A phenylalanine at the end of a helix, flanked by a lysine and a short glycine-alanine loop, is the most distinctive residue of this site on NusB, a transcription antitermination protein from Saccharophagus degradans. Every structure and binding outcome described here came from prediction, not measurement.

Target sequence: MKVSAAARGRARHFAMQALYQWEMSGNALHVIEAEFHTDNDMSKVDVEYFHEILHGVAAIKSTLDETFKPFLTGLRLDEIDPVSLAVLRQACYEFEKRVDVPYKVVINEAVNLAKKFGAADSHKFINGVLDKVALRVRKDEVEAMRTGRS

Starting minibinder, 74 residues long: MTRLQRLYRALERDPALFAPFRAFLEARGFRFFLFDDDDDDDDDDDPGSRSDRRTFRFYLLIYLVYLERRRRRR

Folding the sequences together gives this model.
């Protein structure tokens, strides 16, 4: 049975929230994940994708941070609001580890997360950073889309 | 019961506790919205809805983390 785009979108929503809690609280990932299953109706969520993003991002956090860091235009990592930080980390994870997800989808979902959960105008910042990241880490895919060739 | 569930129930029981929560969100630029709580159908496959009450639960989480960090600074 294929997983719906909506179920995967919900997994992205919860994964971002869990990553925020992890960064801000210092609680163990498995405790945070268990609390999400207790606090939320996960029946329409791609829980496998939720688990993958949450643990995958945590496992390679420093690598992900180095991926987007050059494009922060003078901001330090500690100057980025924690919601935007979680969104950037999650999107970079998908760029690196989920090549089956088109780069435009990764960016669009990250912008949507920022619009829904972030402070005003943070989605513009997210979009700008991830456009530049995609040119670097998804170069061939980006070039194919720009020329209209597939 | 989780700490988030306790906070949520406290806000439900005592509307006076809601004002500091609202002020916290506004001061940080988070979009405030009123919950009218008679809408159970928002949990369908309705992507991108701004009326999604799951956003409210996340704002509670942000506030919970803030309160816990403030308490530790004292």
């Amino acid at each position: 049975m294929k997983v719906s785009a909506a179920a995967r979108g919900r997994a992205r929503h919860f994964a971002m929230q869990a990553l925020y809690q992890w960064e801000m609280s210092g609680n163990a990932l498995h405790v945070i994940e268990a609390e999400f299953h207790t606090d939320n109706d996960m029946s329409k969520v791609d829980v496998e994708y939720f688990h993958e993003i949450l643990h995958g991002v945590a496992a390679i956090k420093s690598t992900l941070d180095e991926t987007f860091k050059p494009f922060l235009t003078g901001l330090r990592l500690d100057e980025i609001d924690p919601v935007s930080l979680a969104v950037l980390r999650q999107a970079c994870y998908e760029f690196e580890k989920r090549v089956d997800v088109p780069y435009k989808v990764v960016i669009n979902e990250a912008v949507n997360l920022a619009k829904k959960f972030g402070a005003a105008d943070s989605h513009k910042f997210i979009n700008g950073v991830l456009d530049k990241v995609a040119l670097r880490v998804r170069k061939d895919e980006v070039e194919a889309m720009r020329t209209g060739r597939s | 019961m989780t700490r988030l569930q306790r906070l949520y129930r406290a806000l439900e029981r005592d509307p006076a506790l809601f004002a500091p929560f609202r002020a916290f969100l506004e001061a940080r630029g988070f979009r405030f919205f009123l919950f009218d709580d008679d809408d159970d159908d928002d949990d369908d496959d309705d992507p991108g809805s701004r009326s999604d009450r799951r956003t409210f639960r996340f704002y509670l989480l942000i506030y919970l983390v803030y309160l816990e960090r403030r308490r530790r600074r004292r």

That phenylalanine is target F117. Each candidate was made from, and compared with, the best design up to that point, called the parent sequence.

## Candidate 1: S51→R/T55→V/R57→K

The changes S51→R/T55→V/R57→K left the design ranking as poorly as the starting sequence. All lay in the binder's third helix, where they added a positive charge, replaced a hydroxyl with a methyl group and exchanged one basic side chain for another. Neither design could be placed reliably on NusB, so there were no contacts to compare. The changes were dropped.

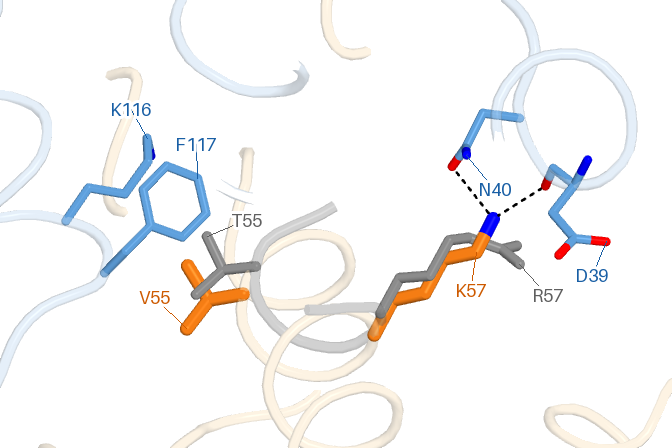
Binder changes R57→K and T55→V are shown with target D39, N40, K116 and F117, with old side chains in gray, new ones in orange and target residues in blue. Here and below, any dashes link polar atoms that lie close in one sampled model; the text goes by what most predictions agree on, which may be fewer bonds.

## Candidate 2: R31→P/S51→R/R57→K

With R31→P/S51→R/R57→K, computed binding stayed just as poor. Proline restricts the backbone and can stiffen a loop, but placing one at loop position 31 alongside the helix changes produced no credible binding arrangement. The starting design remained the parent sequence.

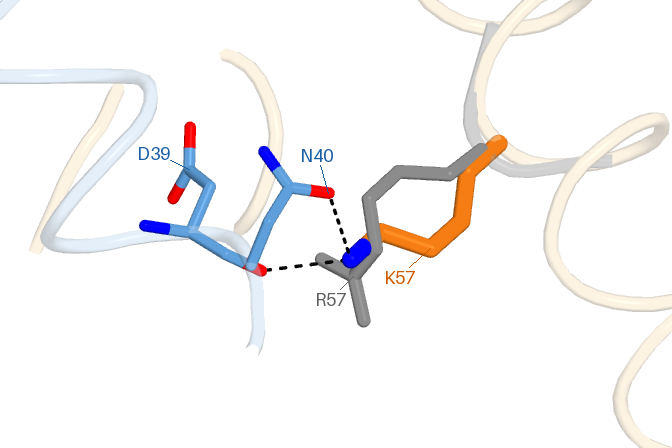
Binder change R57→K is shown with target D39 and N40.

## Candidate 3: R31→I/R69→V

R31→I/R69→V scored level with the parent sequence. Arginines in a loop and in the third helix gave way to branched hydrophobic residues. Such side chains generally help when they have a matching surface to lie against, and the model still found no dependable way to seat the binder. Neither change was kept.

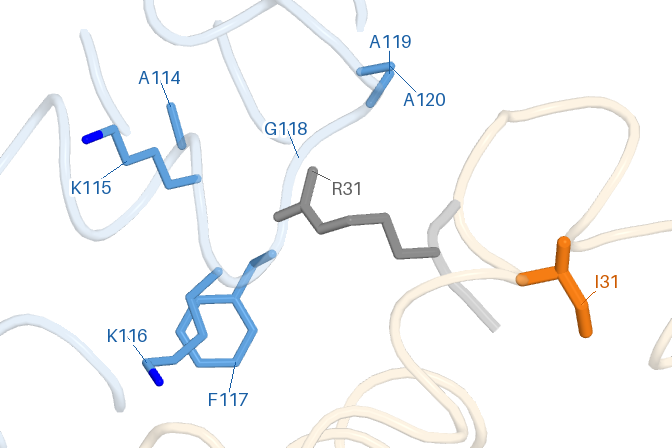
Binder change R31→I is shown with the target stretch from A114 to A120.

## Candidate 4: T2→K/R54→F

By the model, T2→K/R54→F was no more likely to bind than the parent sequence. It put a lysine near the binder's amino terminus and an aromatic ring on the third helix. The binder's position remained too uncertain to assign contacts to either, and the candidate was set aside.

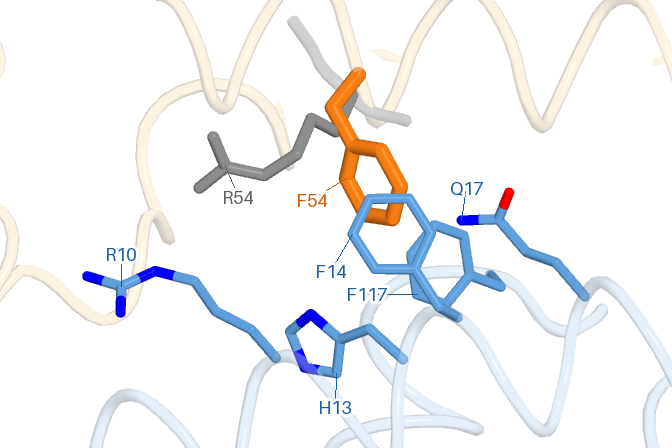
Binder change R54→F is shown with target R10, H13, F14, Q17 and F117.

## Candidate 5: S51→R/T55→V/I62→M

S51→R/T55→V/I62→M outperformed the parent sequence in silico by a wide margin. The third helix now had a defined place on the target. Binder V55 rested against target K116 and F117, and binder M62 against target Y20 and V83, while binder R51 found no regular partner.

Valine offers a compact nonpolar surface to an aromatic ring and a lysine's hydrocarbon stem. Methionine, unbranched and more flexible than isoleucine, may have fitted better between the target's tyrosine and valine. Candidate 1 had shared S51→R/T55→V, which suggests that M62 mattered, but it also differed at position 57, so the comparison did not isolate the methionine. All three changes entered the new parent sequence.

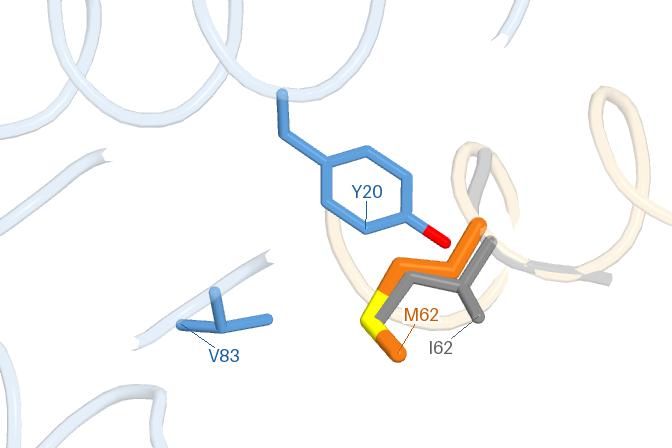
Binder change I62→M is shown with target Y20 and V83.

## Candidate 6: D52→Y/F58→L/R69→F

Computed binding went down sharply with D52→Y/F58→L/R69→F. In the parent sequence, all three positions touched NusB from the third helix. Binder D52 formed a salt bridge with target K116, binder R69 lay against target M24, and binder F58 nestled among target M16, Q17, Y20, V83 and F117.

After the changes, the binder no longer had a reliable placement. Leucine may have been too small to fill the space of the phenylalanine ring, and tyrosine could not supply the aspartate's charge, but the effects could not be separated. The changes were discarded.

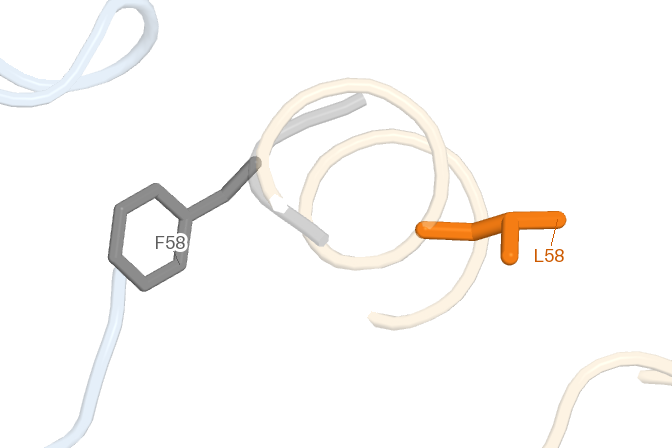
Binder change F58→L is shown with the old binder laid onto the new pose and no target residue near enough to draw.

## Candidate 7: D42→E/R54→E

D42→E/R54→E ranked higher than the parent sequence. On the third helix, binder R54 had hydrogen-bonded to target H13, but it had also held its positive charge near target K116. Its replacement, E54, lay against that lysine and formed a salt bridge with it.

Turning repulsion into attraction plausibly outweighed the lost hydrogen bond. Binder loop position 42 had no lasting contact as either aspartate or glutamate, although a contribution from it could not be excluded. Both changes were carried forward.

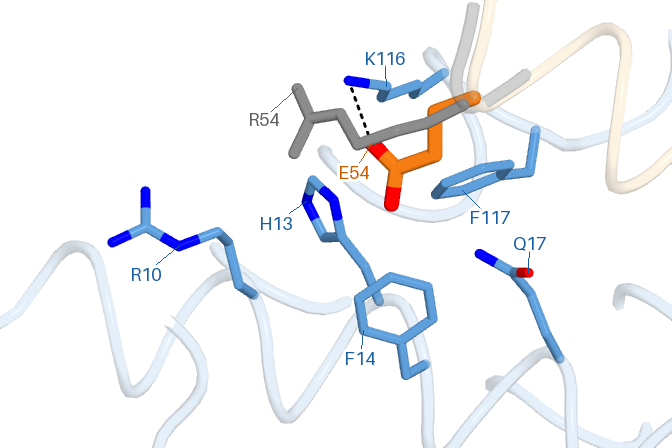
Binder change R54→E is shown with target residues including H13, K116 and F117.

## Candidate 8: A10→R/F35→V/Y59→H

A10→R/F35→V/Y59→H made little difference to computed binding. Binder positions 10, in the first helix, and 35, in a loop, did not engage the target before or after. Binder Y59 had leaned on target F117 and hydrogen-bonded to its backbone, and the shorter histidine kept neither interaction.

Elsewhere, binder T2 and R72 lost hydrogen bonds to target D39 and S25, respectively, and binder L61 left target F36. Binder D44 gained a salt bridge with target K44, while binder E42 approached the similarly charged target D41. These contacts did not readily explain the even result. The parent sequence was retained.

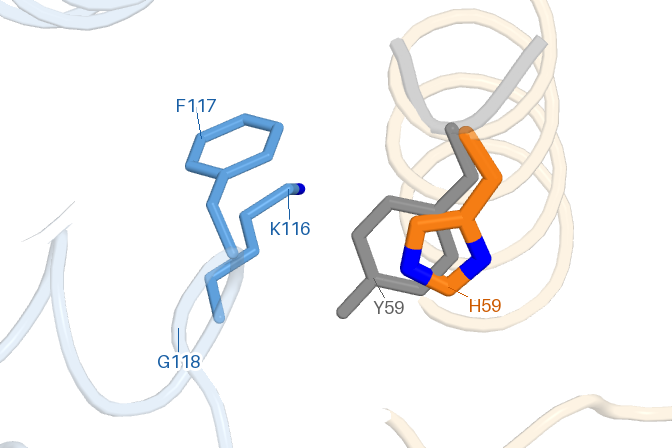
Binder change Y59→H is shown with target K116, F117 and G118.

## Candidate 9: L4→D/Y59→M

The pair L4→D/Y59→M scored far below the parent sequence. Binder L4, in the first helix, had rested on target D39, whereas D4 made no stable contact. M59 lost the tyrosine's hold on target F117. Binder T2 also parted from target D39, and binder L61 shifted from target F36 to Q17. New contacts joined binder R31 to target A120 and binder R57 to target N40.

Candidate 8 had lost the Y59 contacts at little overall cost, so suspicion falls on placing an aspartate near the acidic target D39. That remains an inference, since methionine may have carried its own penalty. Neither change was kept.

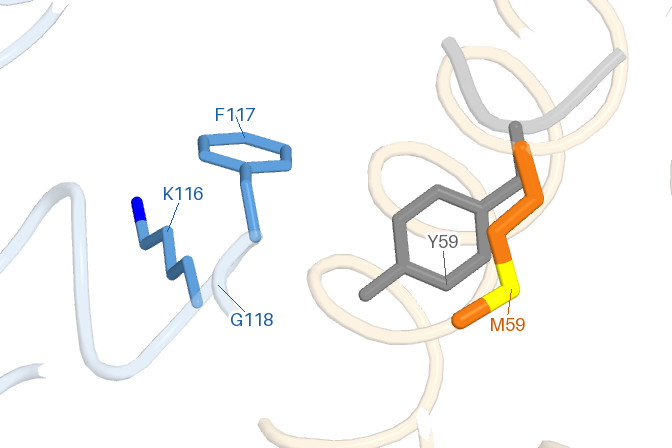
Binder change Y59→M is shown with target K116, F117 and G118.

## Candidate 10: D37→E/R70→E/R71→A

Computed binding went up slightly with D37→E/R70→E/R71→A. Binder position 37 sat in a loop, and 70 and 71 near the end of the third helix. None touched the target consistently in either design, so the contacts did not explain the small gain. Less repulsion within the binder's arginine-rich end may have steadied the helix. This candidate became the parent sequence.

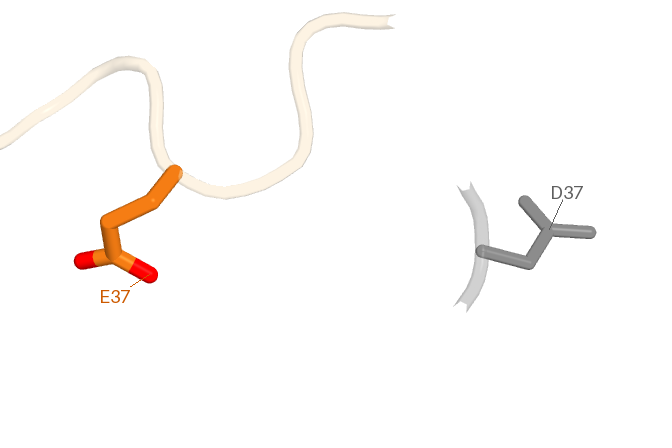
Binder change D37→E is shown with the old binder superimposed on the new pose and no target residue within drawing range.

## Candidate 11: T2→S/F30→I/V55→Y

T2→S/F30→I/V55→Y underperformed heavily in silico. Binder S2 kept the hydrogen bond to target D39 but lacked threonine's packing against target T38 and D39. Binder loop residue F30 had covered target V83, G118 and A119, and isoleucine did not maintain those contacts.

Binder Y55 still touched target K116 and F117, but its bulk may have disturbed its neighbours: binder E54 lost its salt bridge to K116, and binder Y59 its hydrogen bond to F117. The backbone hydrogen bond between binder G29 and target A120 also disappeared, and binder R50 came near the positive charges of target R10 and K44. No single change could be blamed, and all were dropped.

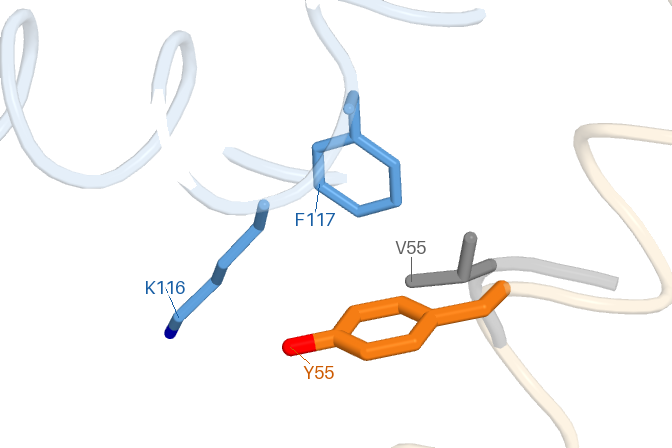
Binder change V55→Y is shown with target K116 and F117.

## Candidate 12: E12→H/Y63→F

E12→H/Y63→F ranked about even with the parent sequence. Neither position, in the binder's first and third helices, had a persistent target partner before or after. Elsewhere, binder D52 gained a salt bridge with target K116, and binder R57 and R69 gained hydrogen bonds to target N40 and the M24 backbone, respectively. These added contacts brought no clear predicted benefit, and the changes were not adopted.

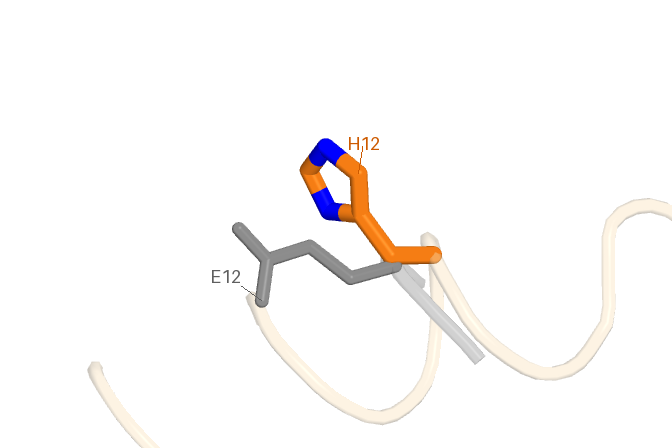
Binder change E12→H is shown with no target residue close enough to draw.

## Candidate 13: A23→S/R57→K/L60→I

A23→S/R57→K/L60→I was more likely to bind than the parent sequence, by the model. Binder R57 had only grazed target D39 and N40, whereas K57 hydrogen-bonded to the D39 backbone and to N40. Binder positions 23 and 60, in the second and third helices, made no sustained contact in either form.

Lysine's compact charged tip may have suited this polar spot better than arginine's broad one, although the accompanying changes could also have helped. R57→K had not rescued candidates 1 or 2, suggesting that any benefit required an already seated helix. All three changes were kept.

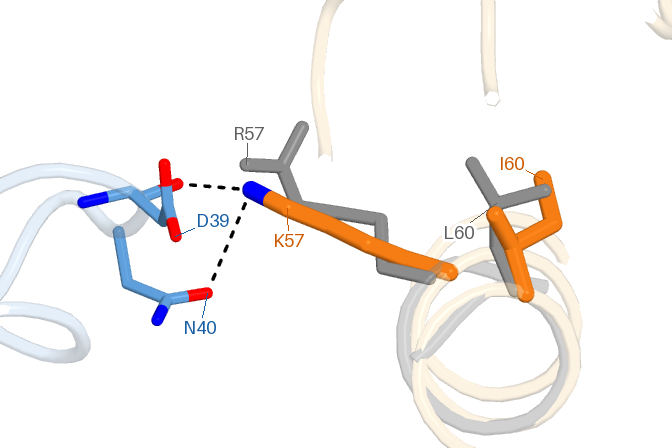
Binder changes R57→K and L60→I are shown with target D39 and N40.

## Candidate 14: A16→E/S49→A/Y63→F

With A16→E/S49→A/Y63→F, computed binding was essentially unchanged. Binder position 16, in the second helix, and positions 49 and 63, in the third, lacked regular target contacts throughout. Binder R50 moved near the positively charged target R10 and K44 without an evident net cost. The parent sequence stood.

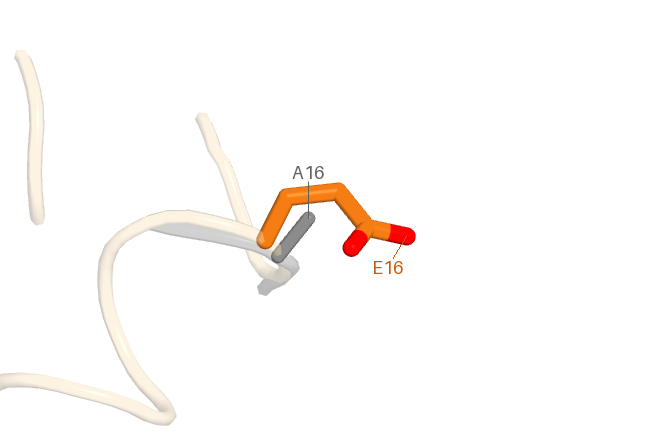
Binder change A16→E is shown with no target residue near enough to include.

## The resulting design and its site

Candidate 13 was the best design overall and ranked far above the start. It combined the changes of candidates 5, 7, 10 and 13, and its interface was predicted with confidence.

Final sequence: MTRLQRLYRALERDPALFAPFRSFLEARGFRFFLFDEDDDDEDDDDPGSRRDREVFKFYILMYLVYLEREARRR

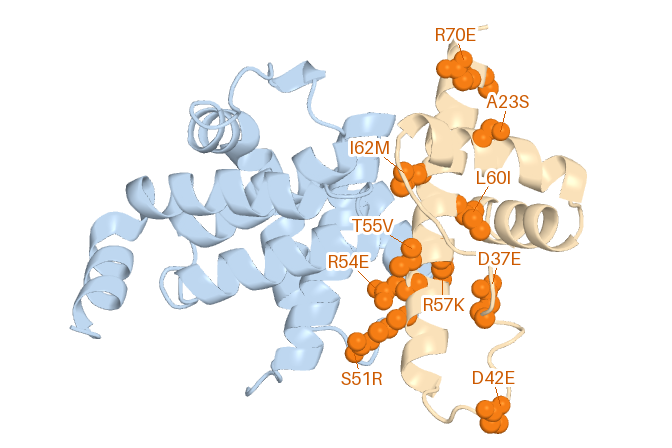
The whole final complex is shown with the target in pale blue, the binder in pale orange and side chains that differ from the start as orange spheres.

The predictions favored a helix presenting a largely nonpolar face to NusB. At its centre, aromatic binder F58 met target M16, Q17, Y20, V83 and F117, flanked by compact V55 and flexible M62. Binder L61 extended this face to target F36, and binder V65 and R69 to target M24. Binder Y59 added contact with target F117, though one candidate tolerated its loss. Alongside the helix, the binder's aromatic F30 and the backbone of G29 held the target's G118–A120 loop.

Around that core, the predictions favored matched polar groups: an acid at binder position 54 for target K116, a lysine at 57 for target D39 and N40, and an arginine at 3 for target E35, with binder T2 and L4 resting on target D39. The changes to avoid, each seen only in combination, were smaller aliphatic residues at binder positions 30 and 58, a bulky ring at 55, aromatic replacements at 52 and 69, and an acid at 4 beside target D39.